# A minibinder at the edge of bacterial mannose-6-phosphate isomerase

The surface considered here, on a bacterial mannose-6-phosphate isomerase, consists of several β-strands, their adjoining loops and the start of the chain. The binder that covers it has 70 residues and three helices. All structures and effects on binding are computed, and none has been tested by experiment.

Target sequence: MIRWEAALPLPWPCGDLHRATCERSLLLPAGCHRIRSGERWSSVSESQNDKVNLAEKLQQFTECWSPRIVGELNGQHVKLAKLEGEFVWHHHEREDELFLVLQGHLSIHLRDRIVELDEGEFFIVPRGVEHKPVTEAETHVLLLEPTSTLNTGNVRNDRTVDVPRRL

Starting binder sequence: QLSGEEAEARFAARLEALEAFRDLYTKDQLNKKLERLMKYFLREAGDNISGEELQRAQEKAQAFYNRYIQ

Modelled complex:
């Protein structure tokens, strides 16, 4: 008979923990100021540099394998992506790529091993290293990578996103 | 949240995929993936899972375990 820790969802204990000590999540601090001239995009105000709430950004799209830019710093994009199933084997000739798991589980297949990432973990795929992201269920990740990075790297196919949308 | 029926269907499909590609993984990896499939099933349906749906999913997981992991 199987003996996992797999069971009904474990409830968060509601003991002495009140609003003050457990309300904080991991947040990326607001970074560099970004100025946009003149254009009005929606009823929301033209944004000055402000904090980014990842959960709110993740609610703004549903497409898998279609990264969204949510920030930019030091020549790099901060992107959010939803992953489900498996991607393609590829590499980035000149870019290192950080994968941080926000929700779910990510298996990064390398040719010699598999890197397993749970929530709150990250791995940096070095430039030139062939890899394939794989998931069992919808998984949400933050990517940090140069603005030059093509999501399919050295491969072009129907999943290639040349110009990711900004959120 | 999904209905129990929708969650059970997703579990079955994911288990079939895991079975089809099982040779890519070590037994330890298969066991962890099997456990995650059950966690996803429970999380996606929440309170909408009947006892019968839960039992069927557990029986499928146990059969997979006995055949490919044990």
């Amino acid at each position: 008979m199987i003996r996992w820790e797999a069971a009904l969802p474990l409830p968060w204990p509601c003991g002495d923990l009140h609003r003050a000590t457990c309300e904080r999540s991991l947040l990326l601090p607001a970074g560099c100021h970004r100025i946009r001239s003149g254009e009005r995009w929606s009823s929301v105000s033209e944004s000055q540099n402000d904090k980014v709430n990842l959960a709110e950004k993740l609610q703004q799209f549903t497409e898998c394998w279609s990264p969204r830019i949510v920030g930019e710093l030091n020549g790099q994009h901060v992107k959010l992506a939803k992953l489900e199933g498996e991607f393609v084997w590829h590499h980035h000739e000149r870019e290192d790529e950080l994968f941080l798991v926000l929700q779910g589980h990510l298996s990064i297949h390398l040719r010699d091993r598999i890197v397993e990432l749970d929530e709150g973990e990250f791995f940096i795929v070095p430039r030139g290293v062939e890899h394939k992201p794989v998931t069992e269920a919808e998984t949400h990740v933050l990517l940090l990578e140069p603005t030059s990075t093509l999501n399919t790297g050295n491969v072009r196919n129907d999943r290639t996103v040349d110009v990711p949308r900004r959120l | 949240q999904l209905s129990g029926e929708e969650a059970e269907a997703r579990f079955a499909a994911r288990l079939e995929a895991l079975e089809a590609f099982r040779d890519l993984y070590t037994k330890d990896q298969l066991n962890k993936k099997l456990e995650r499939l059950m966690k996803y099933f429970l999380r996606e349906a929440g309170d909408n899972i009947s006892g019968e749906e839960l039992q069927r999913a557990q029986e499928k997981a146990q059969a997979f375990y006995n055949r490919y992991i044990q």

Each round alters the template, meaning the best design so far, and is judged against it. Changes always refer to the binder.

## The central helix and its neighbors

The K33R and M38V variant of the binder is predicted to lose affinity. Neither it nor the starting design settles into a reliable position on the target, so the comparison is uncertain and contacts cannot explain it. The starting design remains the template.

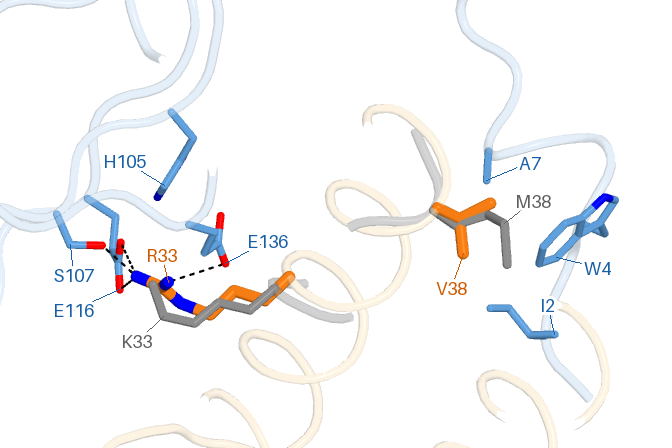
K33R and M38V near the target's Trp4, Glu116 and Glu136, with old side chains in gray, new ones in orange and target residues in blue. In every panel, a dashed line is a polar contact in that particular model; some don't hold up in repeat predictions, and the text doesn't count them.

Predicted binding after F21L, L24E and E35Q improves greatly, and a well-defined complex appears. On the binder's first helix, Leu21 packs against the target's Glu86, and Glu24 hydrogen-bonds to the target's His109, which leucine's side chain could not do. On the second helix, Gln35 lies against the target's Trp4 and hydrogen-bonds to the backbone of Arg3 and Glu5. Its amide can donate hydrogen bonds and carries no charge to repel Glu5. The credit cannot be divided, and all three changes enter the template.

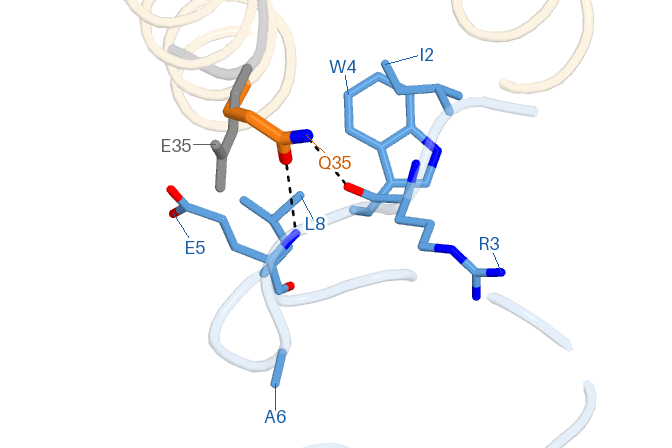
E35Q beside the target's Arg3, Trp4 and Glu5.

Under M38V, Y40W and A61L, the modelled affinity falls sharply. The new side chains keep the old partners, the target's Trp4 for positions 38 and 61 and Ala137 for position 40. Yet the binder shifts, and its Gln29 loses a hydrogen bond to the target's Glu116. The altered side-chain shapes may fit only at a cost elsewhere, and the template stands.

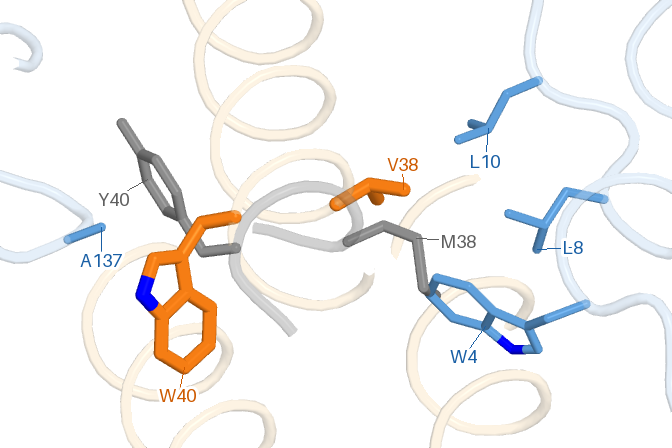
M38V and Y40W with the target's Trp4 and Ala137.

The Q35N and Y40W variant is expected to lose much of its affinity. The shorter Asn35 trades glutamine's backbone hydrogen bonds for contacts with the target's Trp12 and Cys14, and the binder's Met38 and Ala61 leave Trp4. Trp40 still touches the target's Ala137, but its presence in two large losses makes its bulk suspect. Neither change is kept.

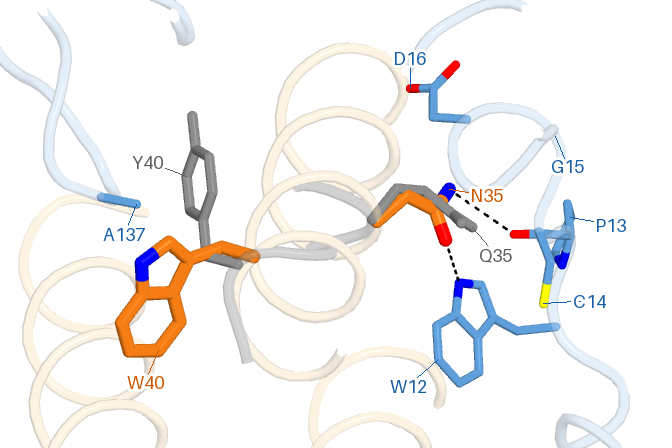
Q35N and Y40W with the target's Trp12, Cys14 and Ala137.

Computed binding after L42M and Q58P deteriorates. The binder's Leu42 only grazes the target's Pro9, whereas Met42 packs against Trp12. Pro58 gains a faint contact with the target's Trp4, while the binder's Gln35 loses its own. Proline lacks the backbone hydrogen that a helix needs and may disturb the third helix. The template is unchanged.

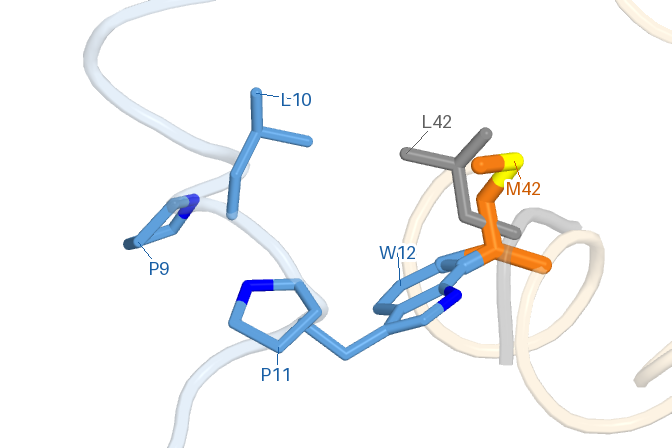
L42M beside the target's Pro9 and Trp12.

## Around the target's Glu116 and Glu136

Under K33R, R36N and Y65R, predicted affinity drops steeply, and the binder has no dependable placement. In the template, which is retained, Lys33 and Arg36 form salt bridges with the target's Glu136, Arg36 also hydrogen-bonds to His105, and Tyr65 covers the target's Met1 and Ile2. Asparagine lacks the charge and reach of Arg36, and arginine is a poor match for the hydrophobic patch under Tyr65. Either could contribute.

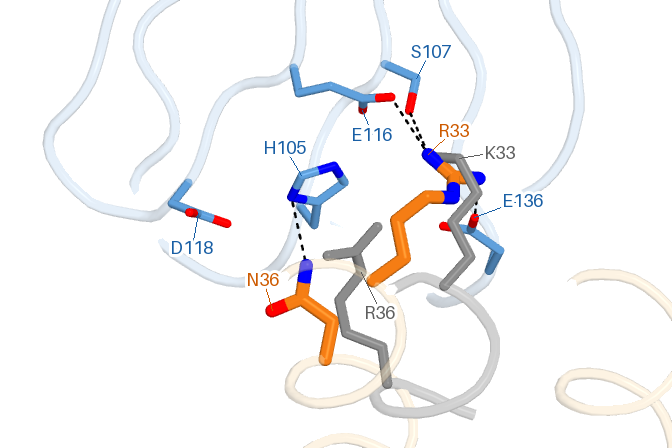
K33R and R36N near the target's His105, Glu116 and Glu136.

The A17R, Q29N and K33A variant gains predicted affinity and becomes the template. Arg17 reaches the target's Gly85, where alanine had no lasting contact. Asn29 keeps glutamine's hydrogen bond to the target's Glu116 and adds packing against Ile114. Ala33 gives up lysine's salt bridges to the target's Glu116 and Glu136, but the binder's Arg36 now pairs with both. One well-placed positive charge appears sufficient here.

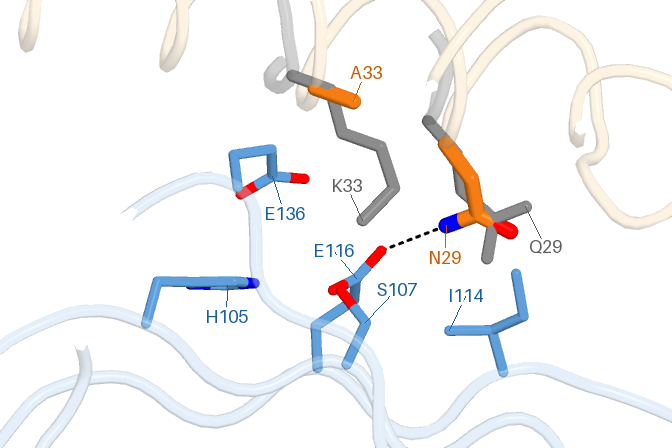
K33A and Q29N with the target's Ile114, Glu116 and Glu136.

## The flanks at the target's Trp4 and Glu84

Modelled binding after R43A, Q58E and E59D remains comparable. None of the original side chains holds the target steadily, and among the replacements only Glu58 brushes the target's Trp4. The binder shifts and its Gln35 loses its backbone hydrogen bonds, so these may matter less than they first appear to. The template stays.

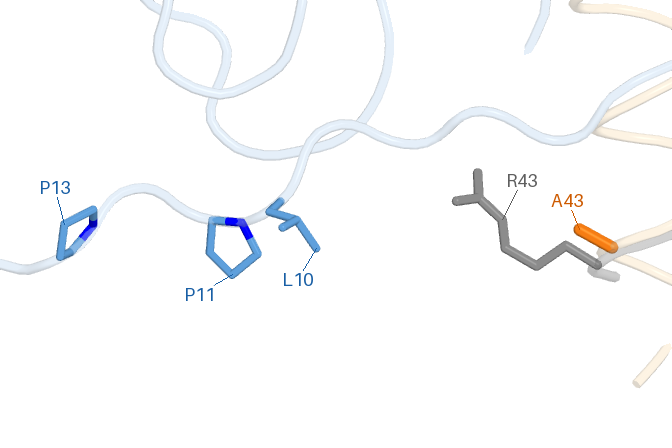
R43A with the target's Leu10, Pro11 and Pro13.

Under R14Y, E44M and Q62Y, the expected affinity moves far downward. Tyr14 replaces arginine's salt bridge to the target's Glu84 with a hydrogen bond and loses the bond to the Glu136 backbone. Met44 gives up a slight contact with the target's Ala137. Tyr62 lies on the target's Pro9 and Trp12, whereas glutamine packed against Met1 and Ile2 and bonded to the Ile2 backbone. Both flanks are disturbed, and the variant is dropped.

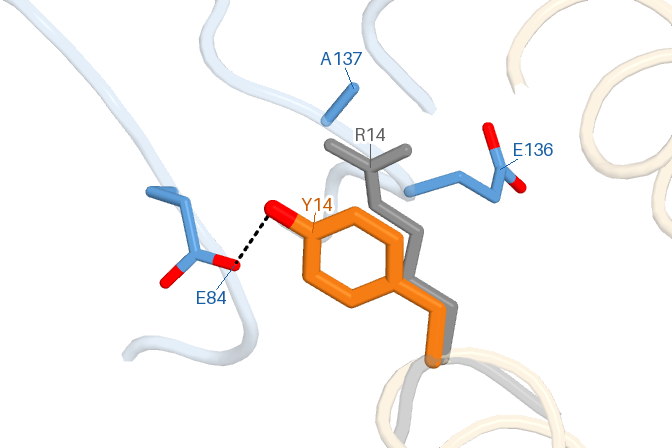
R14Y beside the target's Glu84, Glu136 and Ala137.

The L21N, M38P and Q62N variant suffers a large predicted loss of affinity. Asn21 exchanges packing against the target's Glu86 for a hydrogen bond. Pro38 meets the target's Trp12 in place of Trp4, and Asn62 leaves Met1 and Ile2 to graze Leu8. A proline within the central helix is a plausible cause, though it is not tested alone. None of the changes is carried forward.

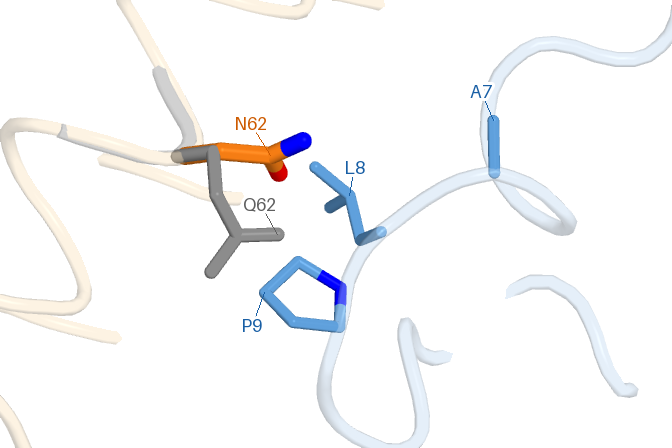
Q62N near the target's Ala7, Leu8 and Pro9.

Computed binding after L37A, L42A and A61E is about the same. The three binder positions lose their packing against the target's Glu136, Leu10 and Trp4, respectively. Meanwhile the binder shifts, and its Arg36 adds a hydrogen bond to the target's Ser107, which may compensate. The template is kept, although none of those lost contacts seems indispensable.

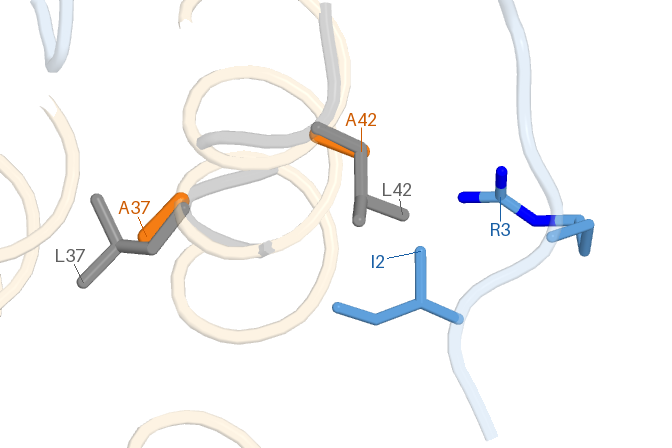
L42A and L37A, drawn with the target's Ile2 and Arg3.

Under L21I, M38F and A61R, modelled affinity moves downward. Ile21 only skims the target's Glu86, against which leucine packed, and neither Phe38 nor Arg61 keeps hold of the target's Trp4. Since position 61 has already given up that contact without net harm, suspicion falls more on the branched Ile21 and the rigid Phe38. The template stands.

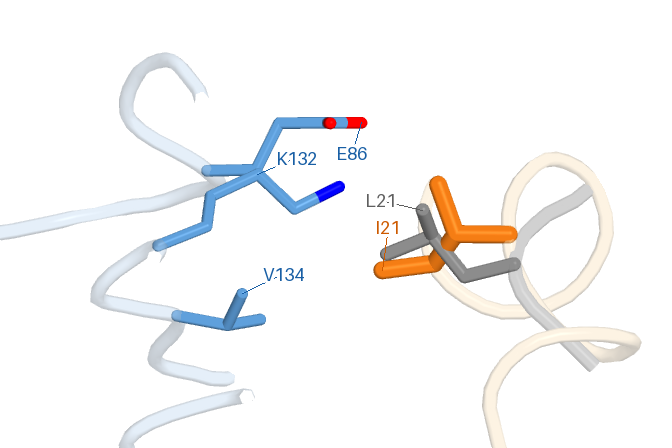
L21I with the target's Glu86, Lys132 and Val134.

## The strands and loops near the target's His105 and His109

The A33D, R36A and L37V variant is predicted to lose affinity heavily, and no reliable complex forms. Ala36 cannot make arginine's salt bridges to the target's Glu116 and Glu136, and Asp33 adds negative charge where alanine just touched Glu136. Val37 shortens another contact with that residue, although alanine was tolerated there. Electrostatics is the likelier explanation, and the changes are discarded.

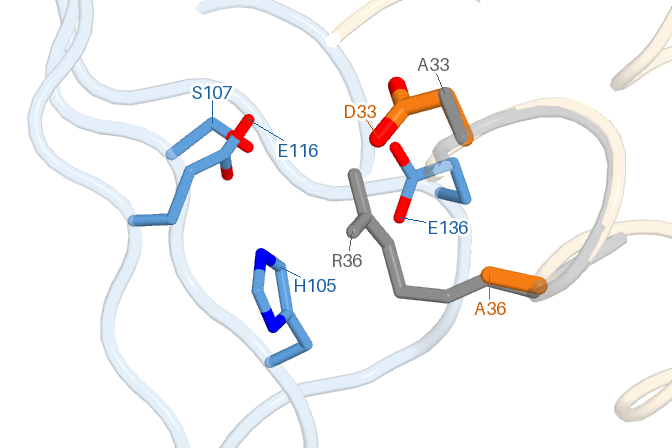
R36A and A33D with the target's His105, Ser107, Glu116 and Glu136.

Expected binding after R36K and R43K deteriorates severely, again without a settled position on the target. Binder position 43 has no steady contact and has tolerated alanine, which points to position 36. Lysine keeps the charge but lacks the broad guanidinium group with which arginine engages the target's His105, Glu116 and Glu136 together. The template keeps both arginines.

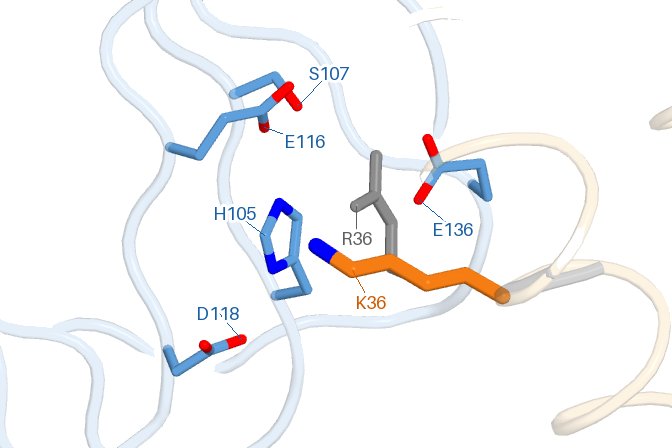
R36K among the target's His105, Glu116 and Glu136.

Under L37I and R43A, predicted affinity moves upward, and the variant becomes the template. Ile37 packs against the target's Glu136 as leucine did, and position 43 still makes no lasting contact. The binder's Arg36 gains a hydrogen bond to the target's Ser107, while Gln35 loosens from Arg3 and Trp4. Isoleucine may seat the neighboring arginine better, but the contacts do not clearly account for the gain.

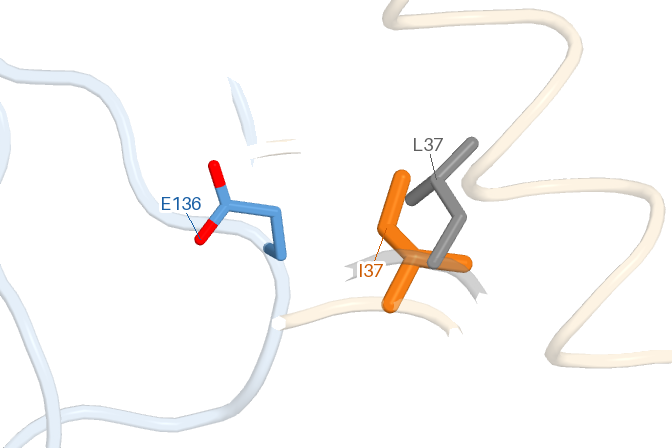
L37I beside the target's Glu136.

The E24D, Q35A and Q62L variant loses computed affinity. Glu24 hydrogen-bonds to the target's His109 and forms a salt bridge with Lys132, and the shorter Asp24 barely reaches either. Ala35 and Leu62 trade faint contacts around the target's Trp4 for Trp12 and for Ala7 and Leu8, respectively. The binder shifts and its Arg36 loses the target's Ser107. Lost reach at position 24 is a reasonable explanation, and the template is retained.

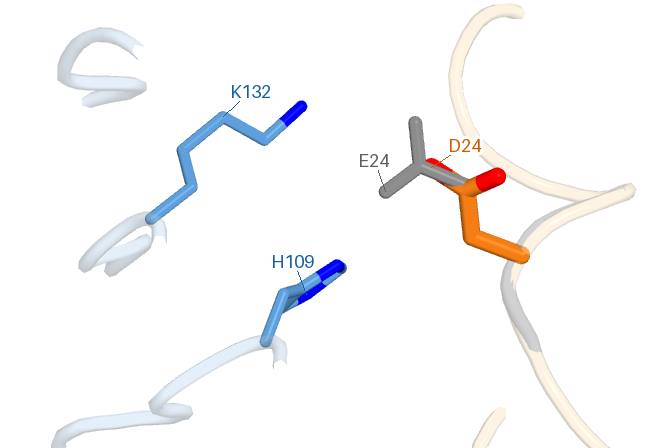
E24D with the target's His109 and Lys132.

Predicted binding after A33M and E44R deteriorates greatly, leaving no dependable placement. The binder's Ala33 and Glu44 only graze the target's Glu136 and Ala137, so lost contacts explain little. Methionine might crowd the site around the binder's Arg36, or the charge reversal might be unfavorable. Neither change is adopted.

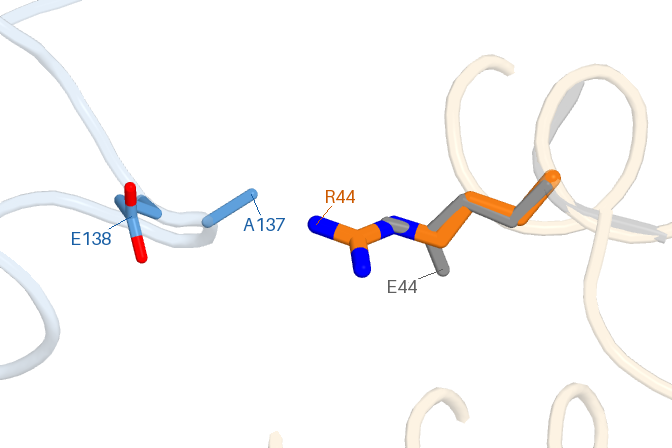
E44R near the target's Ala137 and Glu138.

## The assembled interface

The best design carries F21L, L24E, E35Q, A17R, Q29N, K33A, L37I and R43A. It is predicted to bind far better than the starting design, through a confidently modelled interface.

Final binder sequence: QLSGEEAEARFAARLERLEALRDEYTKDNLNKALQRIMKYFLAEAGDNISGEELQRAQEKAQAFYNRYIQ

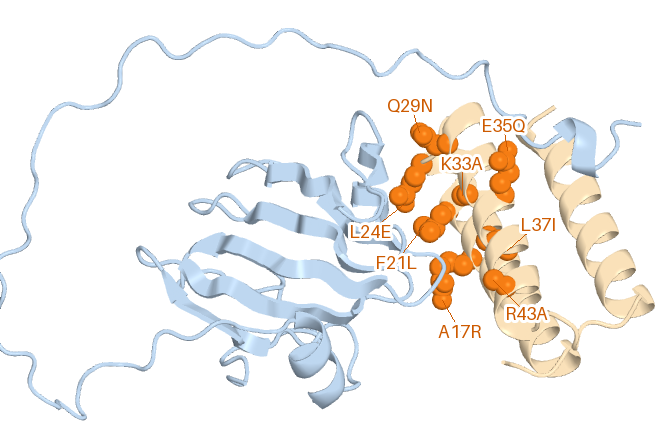
The final complex, with the target in pale blue, the binder in pale orange and side chains that differ from the start as orange spheres.

The predictions favor, above all, arginine at binder position 36, bridging the target's Glu116 and Glu136 and hydrogen-bonding to His105 and Ser107. Around it they favor a small residue at 33, a short amide at 29 for the target's Ile114 and Glu116, and isoleucine at 37 against Glu136. Position 24 suits an acid long enough to reach the target's His109 and Lys132, despite the nearby Glu86, with the binder's Tyr25 packed against His109 and Ile114.

On one flank, the binder's Arg14 and Tyr40 cover the target's Glu136 and Ala137, while Arg17 and Leu21 meet Gly85 and Glu86. On the other, the binder's Met38 and Ala61 lie against the target's Trp4, and Tyr65 against Ile2.

The predictions disfavor replacing Arg36, even with lysine, along with an acid at 33, tryptophan at 40, prolines within helices and substitutions for Met38. Variants that move contacts from the start of the target's chain toward Trp12 also fare poorly. Because every round combines changes, these preferences for individual positions remain inferences.